Side-chain replacements in a minibinder against ferrous iron transport protein A

The target was ferrous iron transport protein A.

Target sequence: MNESSGIKLLGELAQGIRGRVVRINAQGSLRRRILTMGLVPGVEIIVQGRAPLGDPMEIVVRGFRLTLRKEEANGVAVEVF

Starting binder: SRIEREFNRMMAESRRDMLEAGIDPEWVGDIMVEHQDQFDAIMAAGDYRQARAFHDAVLETFEYIAREGREEAAQ

In silico complex, binder last:
């Protein structure tokens, strides 16, 4: 597989998927919130779960659980392992 | 504890670094409160390994934010 086929939005990932943040696509206050949660390029994430409608979702970052709205998760590009 | 002192020192230093890098002071304040609260919860659970991991990861996050601020200011 080439690299472009392995990069997805965090909000698209299913439970149990692991990946590494490659960039933050969000702008303005949304970008600020994403960075505040510790979602910076190079950090690894694991998707723990999500509500039945897909919002919100729970991930593990830095050994701590974070809850993300879909809008936040879709602002994060992740390389899937 | 040693990890508590290290975390508090890192927080104070990182706060100054982000402010000097031109990051919005109100945002820096929110960052500090949020991460202090998370650290306090980890310590209340007695999980020193998680506390160390959290300290190291938070430092990387703060360094990234400060670097972005300095790069933006240089434009």
């Amino acid at each position: 597989m080439n690299e472009s086929s392995g990069i997805k939005l965090l909000g698209e990932l299913a439970q149990g998927i692991r990946g590494r943040v490659v960039r933050i696509n969000a702008q303005g206050s949304l970008r600020r919130r994403i960075l505040t949660m510790g979602l910076v390029p190079g950090v690894e994430i694991i998707v723990q779960g999500r509500a039945p409608l897909g919002d919100p979702m729970e991930i593990v970052v830095r050994g701590f659980r974070l809850t993300l709205r879909k809008e936040e998760a879709n602002g994060v590009a992740v390389e899937v392992f | 504890s040693r990890i508590e002192r290290e975390f508090n020192r890192m927080m104070a230093e990182s706060r100054r670094d982000m402010l000097e890098a031109g990051i919005d002071p109100e945002w820096v304040g929110d960052i500090m409160v949020e991460h202090q609260d998370q650290f306090d919860a980890i310590m209340a659970a007695g999980d020193y390994r998680q506390a160390r991991a959290f300290h190291d990861a938070v430092l990387e996050t703060f360094e990234y934010i400060a670097r972005e601020g300095r790069e933006e200011a240089a434009q």

All structures and binding outcomes here were computed, and none was measured.

1. I31N replaced an isoleucine in binder helix 2 that rested against target T36. The predicted call was a large loss of binding relative to the starting design, which remained the current lead. The candidate could not be placed on the target with confidence. A polar amide was probably a poor substitute for a branched hydrocarbon against this threonine.

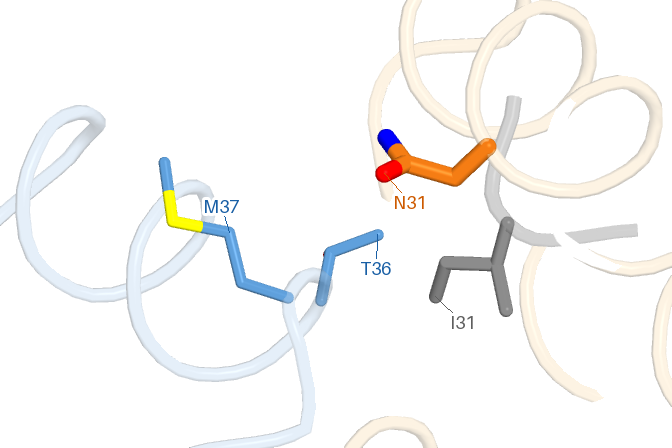
I31N near target T36 and M37, with the old side chain gray, the new one orange and target residues blue. Here and below, any dashes link polar atoms that lie close in one sampled model; a bond that most other predictions lack is treated as absent in the text.

2. W27Y changed the helix 2 tryptophan that lay against target R32 and L35 and hydrogen-bonded to T36. The replacement sharply lowered predicted affinity, and no reliable bound arrangement emerged. Although tyrosine is aromatic and can donate a hydrogen bond, its smaller ring probably could not reproduce the indole's coverage and geometry.

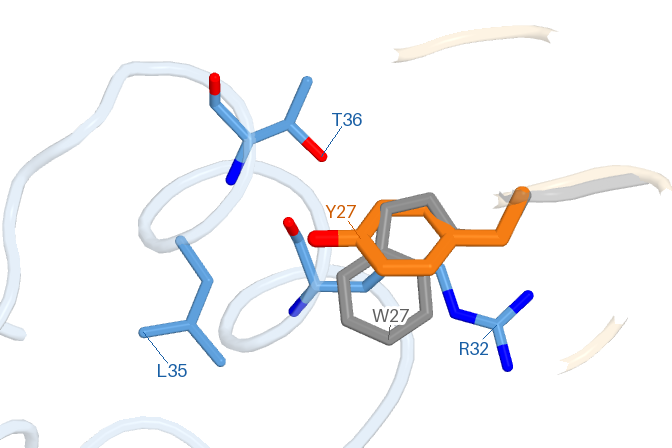
W27Y overlaid on the earlier design's pose, with target R32, L35 and T36.

3. E34D shortened the helix 2 glutamate that formed a salt bridge with target R33. According to the model, binding was essentially unaffected, and the replacement was not kept. D34 only grazed target T36, and binder Q38 lost its contact with target F64. The salt bridge had disappeared at little cost, suggesting that it contributed little.

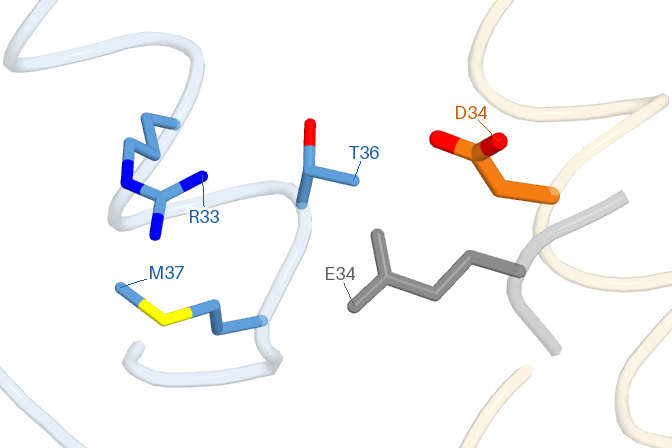
E34D with target R33, T36 and M37.

4. Q38V put valine in place of a helix 2 glutamine that touched target F64. This binder was a predicted hit comparable to the current lead, which stayed in place. V38 met the same ring, so the contact apparently needed neither the amide nor the length of glutamine.

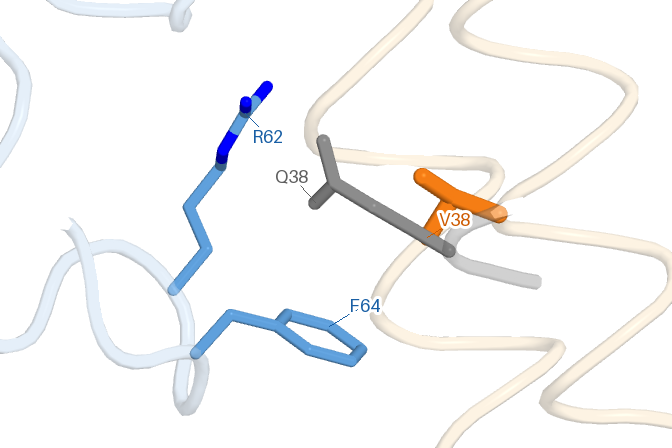
Q38V beside target R62 and F64.

5. A57T enlarged a helix 3 alanine that sat against target R62. Judged against the current lead, its modelled hold was neither firmer nor looser, and alanine was retained. T57 still touched R62. There seemed to be room for the added hydroxyl and methyl groups, but little for them to gain.

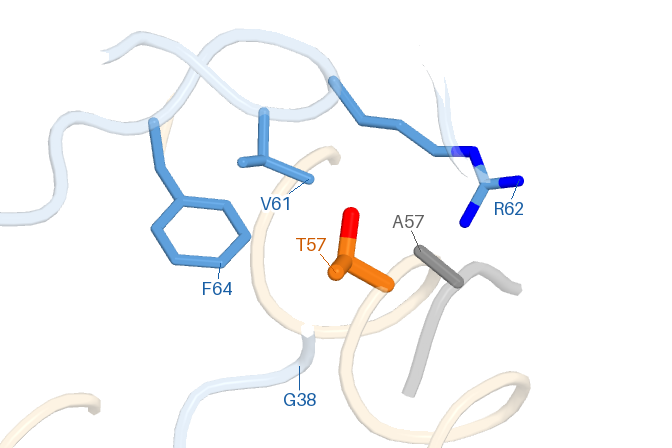
A57T among target G38, V61, R62 and F64.

6. I65M exchanged the helix 3 isoleucine that leaned on target L35. Predicted target binding was diminished in this mutant. M65 made no persistent contact with the target. Methionine is also hydrophobic, but its flexible, unbranched chain probably fitted the leucine less well than compact isoleucine did.

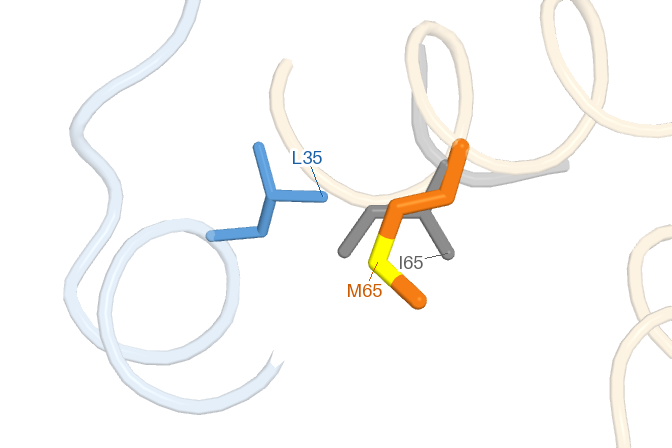
I65M and target L35.

7. Y64K replaced the helix 3 tyrosine that covered V40 and P41 in a target loop. The prediction was greatly reduced binding, with no dependable placement of the binder. Lysine likely lacked the flat face needed to cover these residues, and it brought a charge to a nonpolar patch.

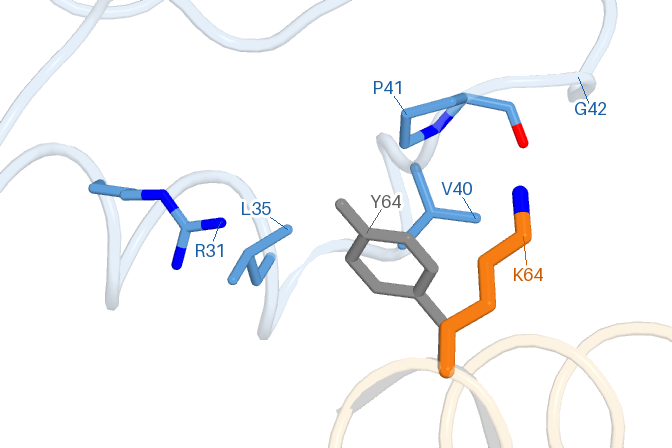
Y64K overlaid on the earlier design's pose, with target R31, L35, V40, P41 and G42.

8. Q50N shortened a helix 3 glutamine that just brushed target G63 and F64. It left predicted affinity about the same and was not carried forward. N50 brushed only G63, while binder T61 gained contact with target V40 and binder H35 stopped packing against target T36. Trimming such a marginal contact apparently mattered little.

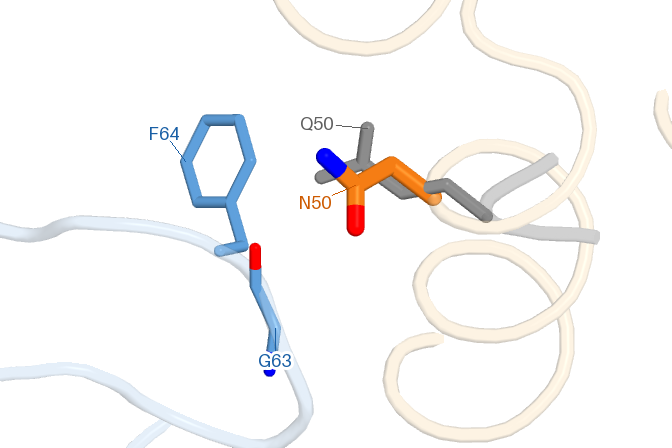
Q50N near target G63 and F64.

9. W27N substituted a small amide for the binder tryptophan that engaged target R32, L35 and T36. In the structural model, binding decreased steeply, and the complex was too uncertain for contacts to be assigned. Asparagine can form hydrogen bonds, but probably offered too little reach and nonpolar surface to span this stretch of target helix.

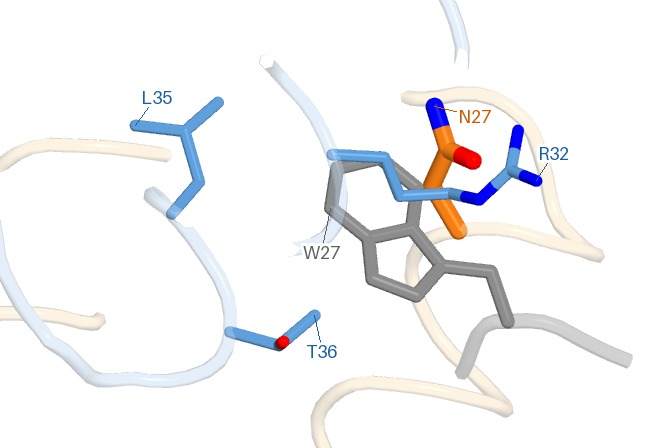
W27N with target R32, L35 and T36.

10. D24T changed a binder loop aspartate that lay against target R32 and formed a salt bridge with it. The candidate was predicted to be a far weaker hit than the current lead and had no well-defined bound position. Loss of the negative charge was the likely cause, since a hydroxyl cannot form an ion pair with arginine.

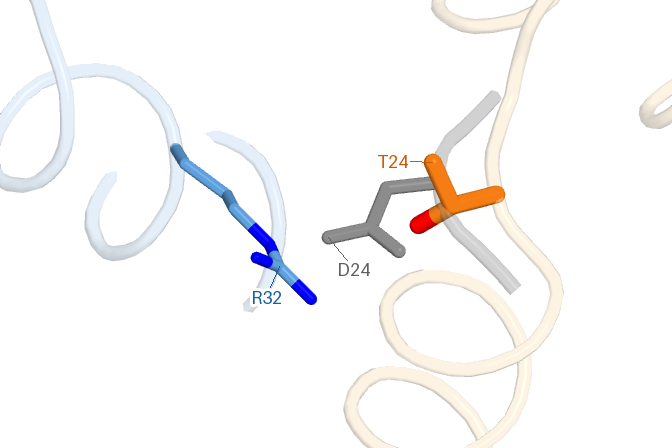
D24T beside target R32.

11. Y64R put arginine where the binder tyrosine met target V40 and P41. Against the current lead, its computed hold was much looser, and no trustworthy complex resulted. The guanidinium group is flat, but its charge probably suited neither the nonpolar patch nor nearby target R31.

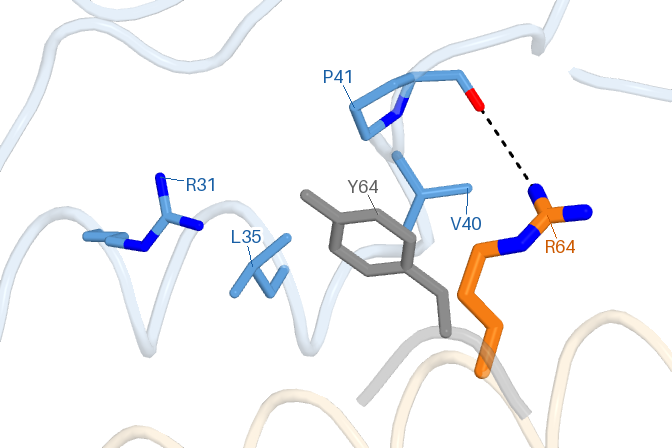
Y64R with target R31, L35, V40 and P41.

12. D24Y installed an aromatic ring in place of the binder aspartate paired with target R32. The mutant's predicted binding was diminished, though less severely than with threonine. Its placement was also uncertain, so contacts could not explain that difference. Both neutral replacements pointed to a need for the carboxylate.

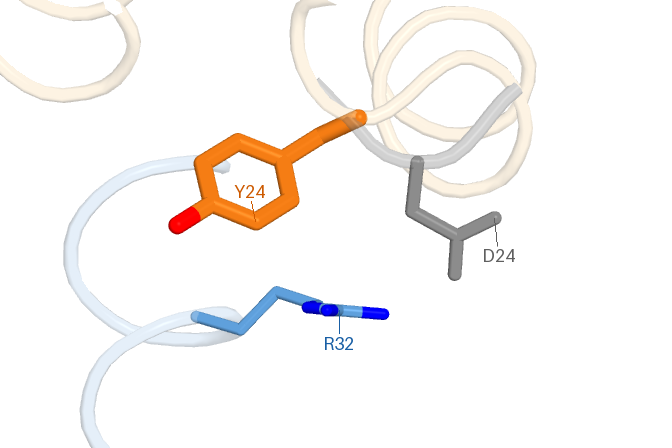
D24Y overlaid on the earlier design's pose, with target R32.

13. W27Q replaced the binder indole contacting target R32, L35 and T36 with glutamine. The predicted call was a large reduction in binding, again without a credible bound arrangement. Tyrosine, asparagine and glutamine can all donate hydrogen bonds, so their shared outcome suggested that tryptophan's size and shape mattered.

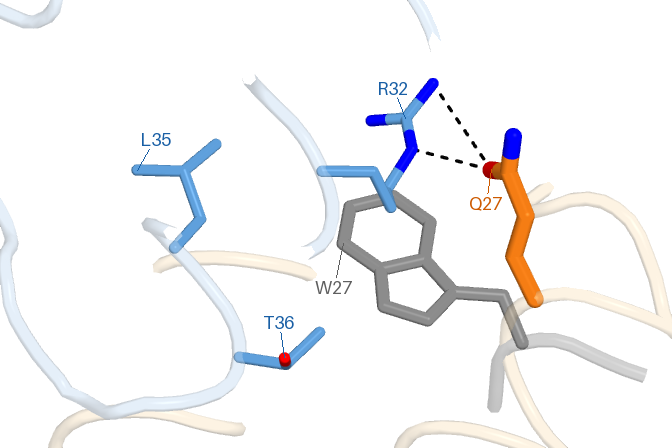
W27Q near target R32, L35 and T36.

14. A53R placed a long, positive side chain at a helix 3 alanine that had no persistent target contact. It raised predicted affinity, and this candidate became the current lead. R53 had no stable partner on the target either. Elsewhere, binder T61 gained contact with target V40, and binder H35 lost its packing against target T36. The same shifts had accompanied Q50N without benefit, so the contacts did not explain the gain.

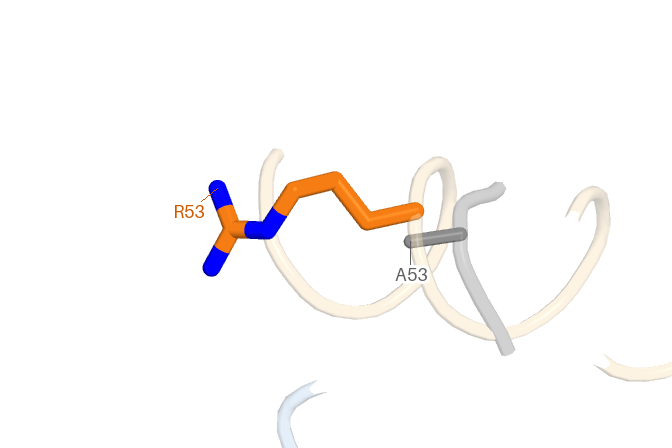
A53R, with no target residue near enough to be drawn.

15. Y64R, now on the A53R background, again replaced the tyrosine lying over target V40 and P41. According to the model, binding fell far below that of the current lead, and the binder could not be reliably positioned. R53 apparently did not relieve the need for an aromatic ring at binder position 64.

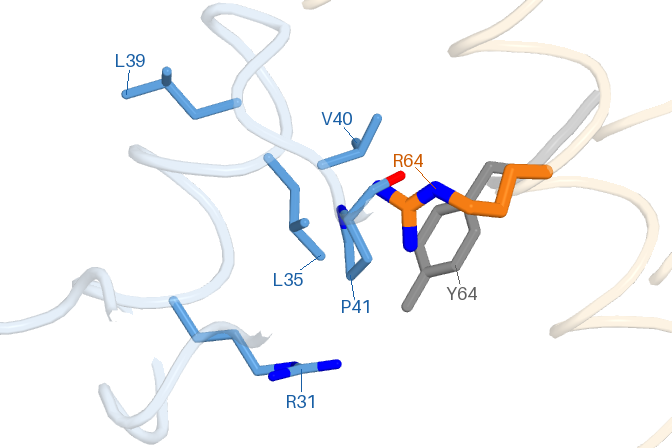
Y64R overlaid on the earlier design's pose, with target R31, L35, L39, V40 and P41.

16. Q50K changed a glutamine that, in the current lead, touched target G63 and hydrogen-bonded to its backbone. This binder was a stronger predicted hit, making A53R/Q50K the current lead. K50 lay against target F64, as did binder R53. Binder D24 and H35 picked up packing against target R32 and T36, respectively, while binder Q38 left target F64 and binder T61 left target V40. The long lysine and arginine chains may have covered the target's aromatic ring better, perhaps helped by cation–π attraction.

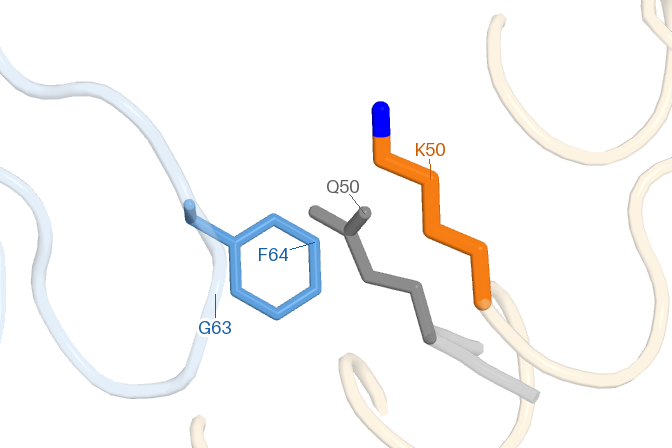
Q50K beside target G63 and F64.

17. Y64F removed the hydroxyl from the binder tyrosine, which by then touched target L35, V40 and P41. Judged against the current lead, the modelled hold was looser, so tyrosine stayed. The phenylalanine ring met the same residues. The hydroxyl therefore seemed to contribute, though the contacts did not show how.

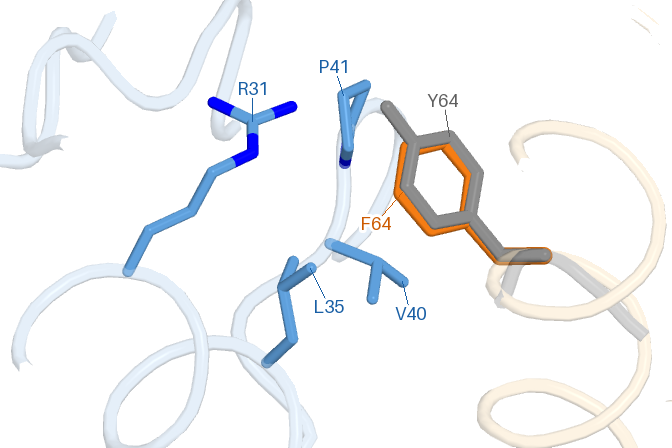
Y64F with target R31, L35, V40 and P41.

18. H35K replaced the helix 2 histidine that rested on target T36 and hydrogen-bonded to its backbone. The mutant's predicted binding was enhanced, and the replacement was kept. K35 preserved the backbone hydrogen bond without the packing. A flexible, charged donor may have been better suited to a backbone carbonyl near the end of the target helix.

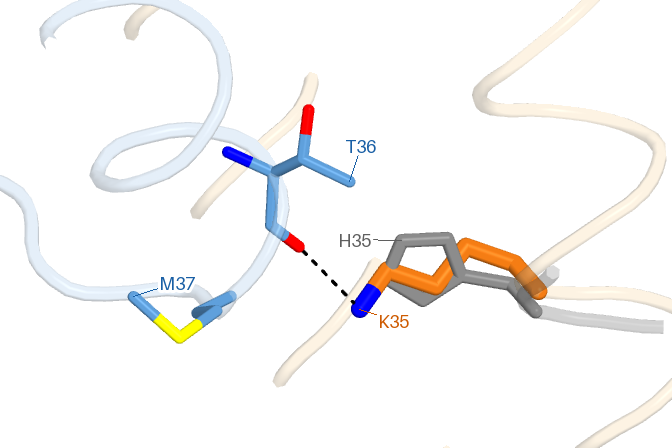
H35K near target T36 and M37.

The best design overall was Q50K/A53R/H35K, which was predicted to bind far better than the start.

Final sequence: SRIEREFNRMMAESRRDMLEAGIDPEWVGDIMVEKQDQFDAIMAAGDYRKARRFHDAVLETFEYIAREGREEAAQ

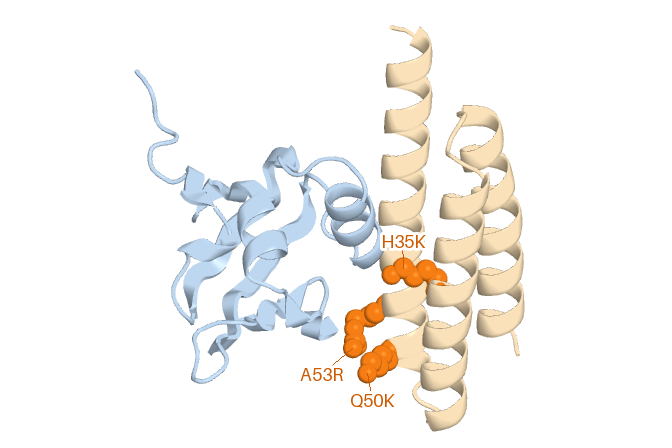
The final complex, with the target pale blue, the binder pale orange and side chains that differ from the start as orange spheres.

Taken together, the predictions favored a binder that gripped the target's R32–T36 helical stretch and the adjoining loop. On the helix, they favored binder D24 for its charge opposite target R32, W27 for its broad indole across target R32, L35 and T36, and the branched hydrocarbons I31 and I65 against target T36 and L35. Over target V40 and P41, they favored binder Y64, hydroxyl included.

The predicted gains came from long, positive binder side chains: K35 at the target T36 backbone, and K50 and R53, which joined binder F54 against target F64. Binder positions 34, 38 and 57 tolerated the replacements tried. The final salt bridges from binder E60 to target R62 and from binder E68 to target R31 went untested. The predictions argued against neutralizing binder position 24, shrinking 27, making 31 polar, using methionine at 65, or putting a positive charge in place of the ring at 64.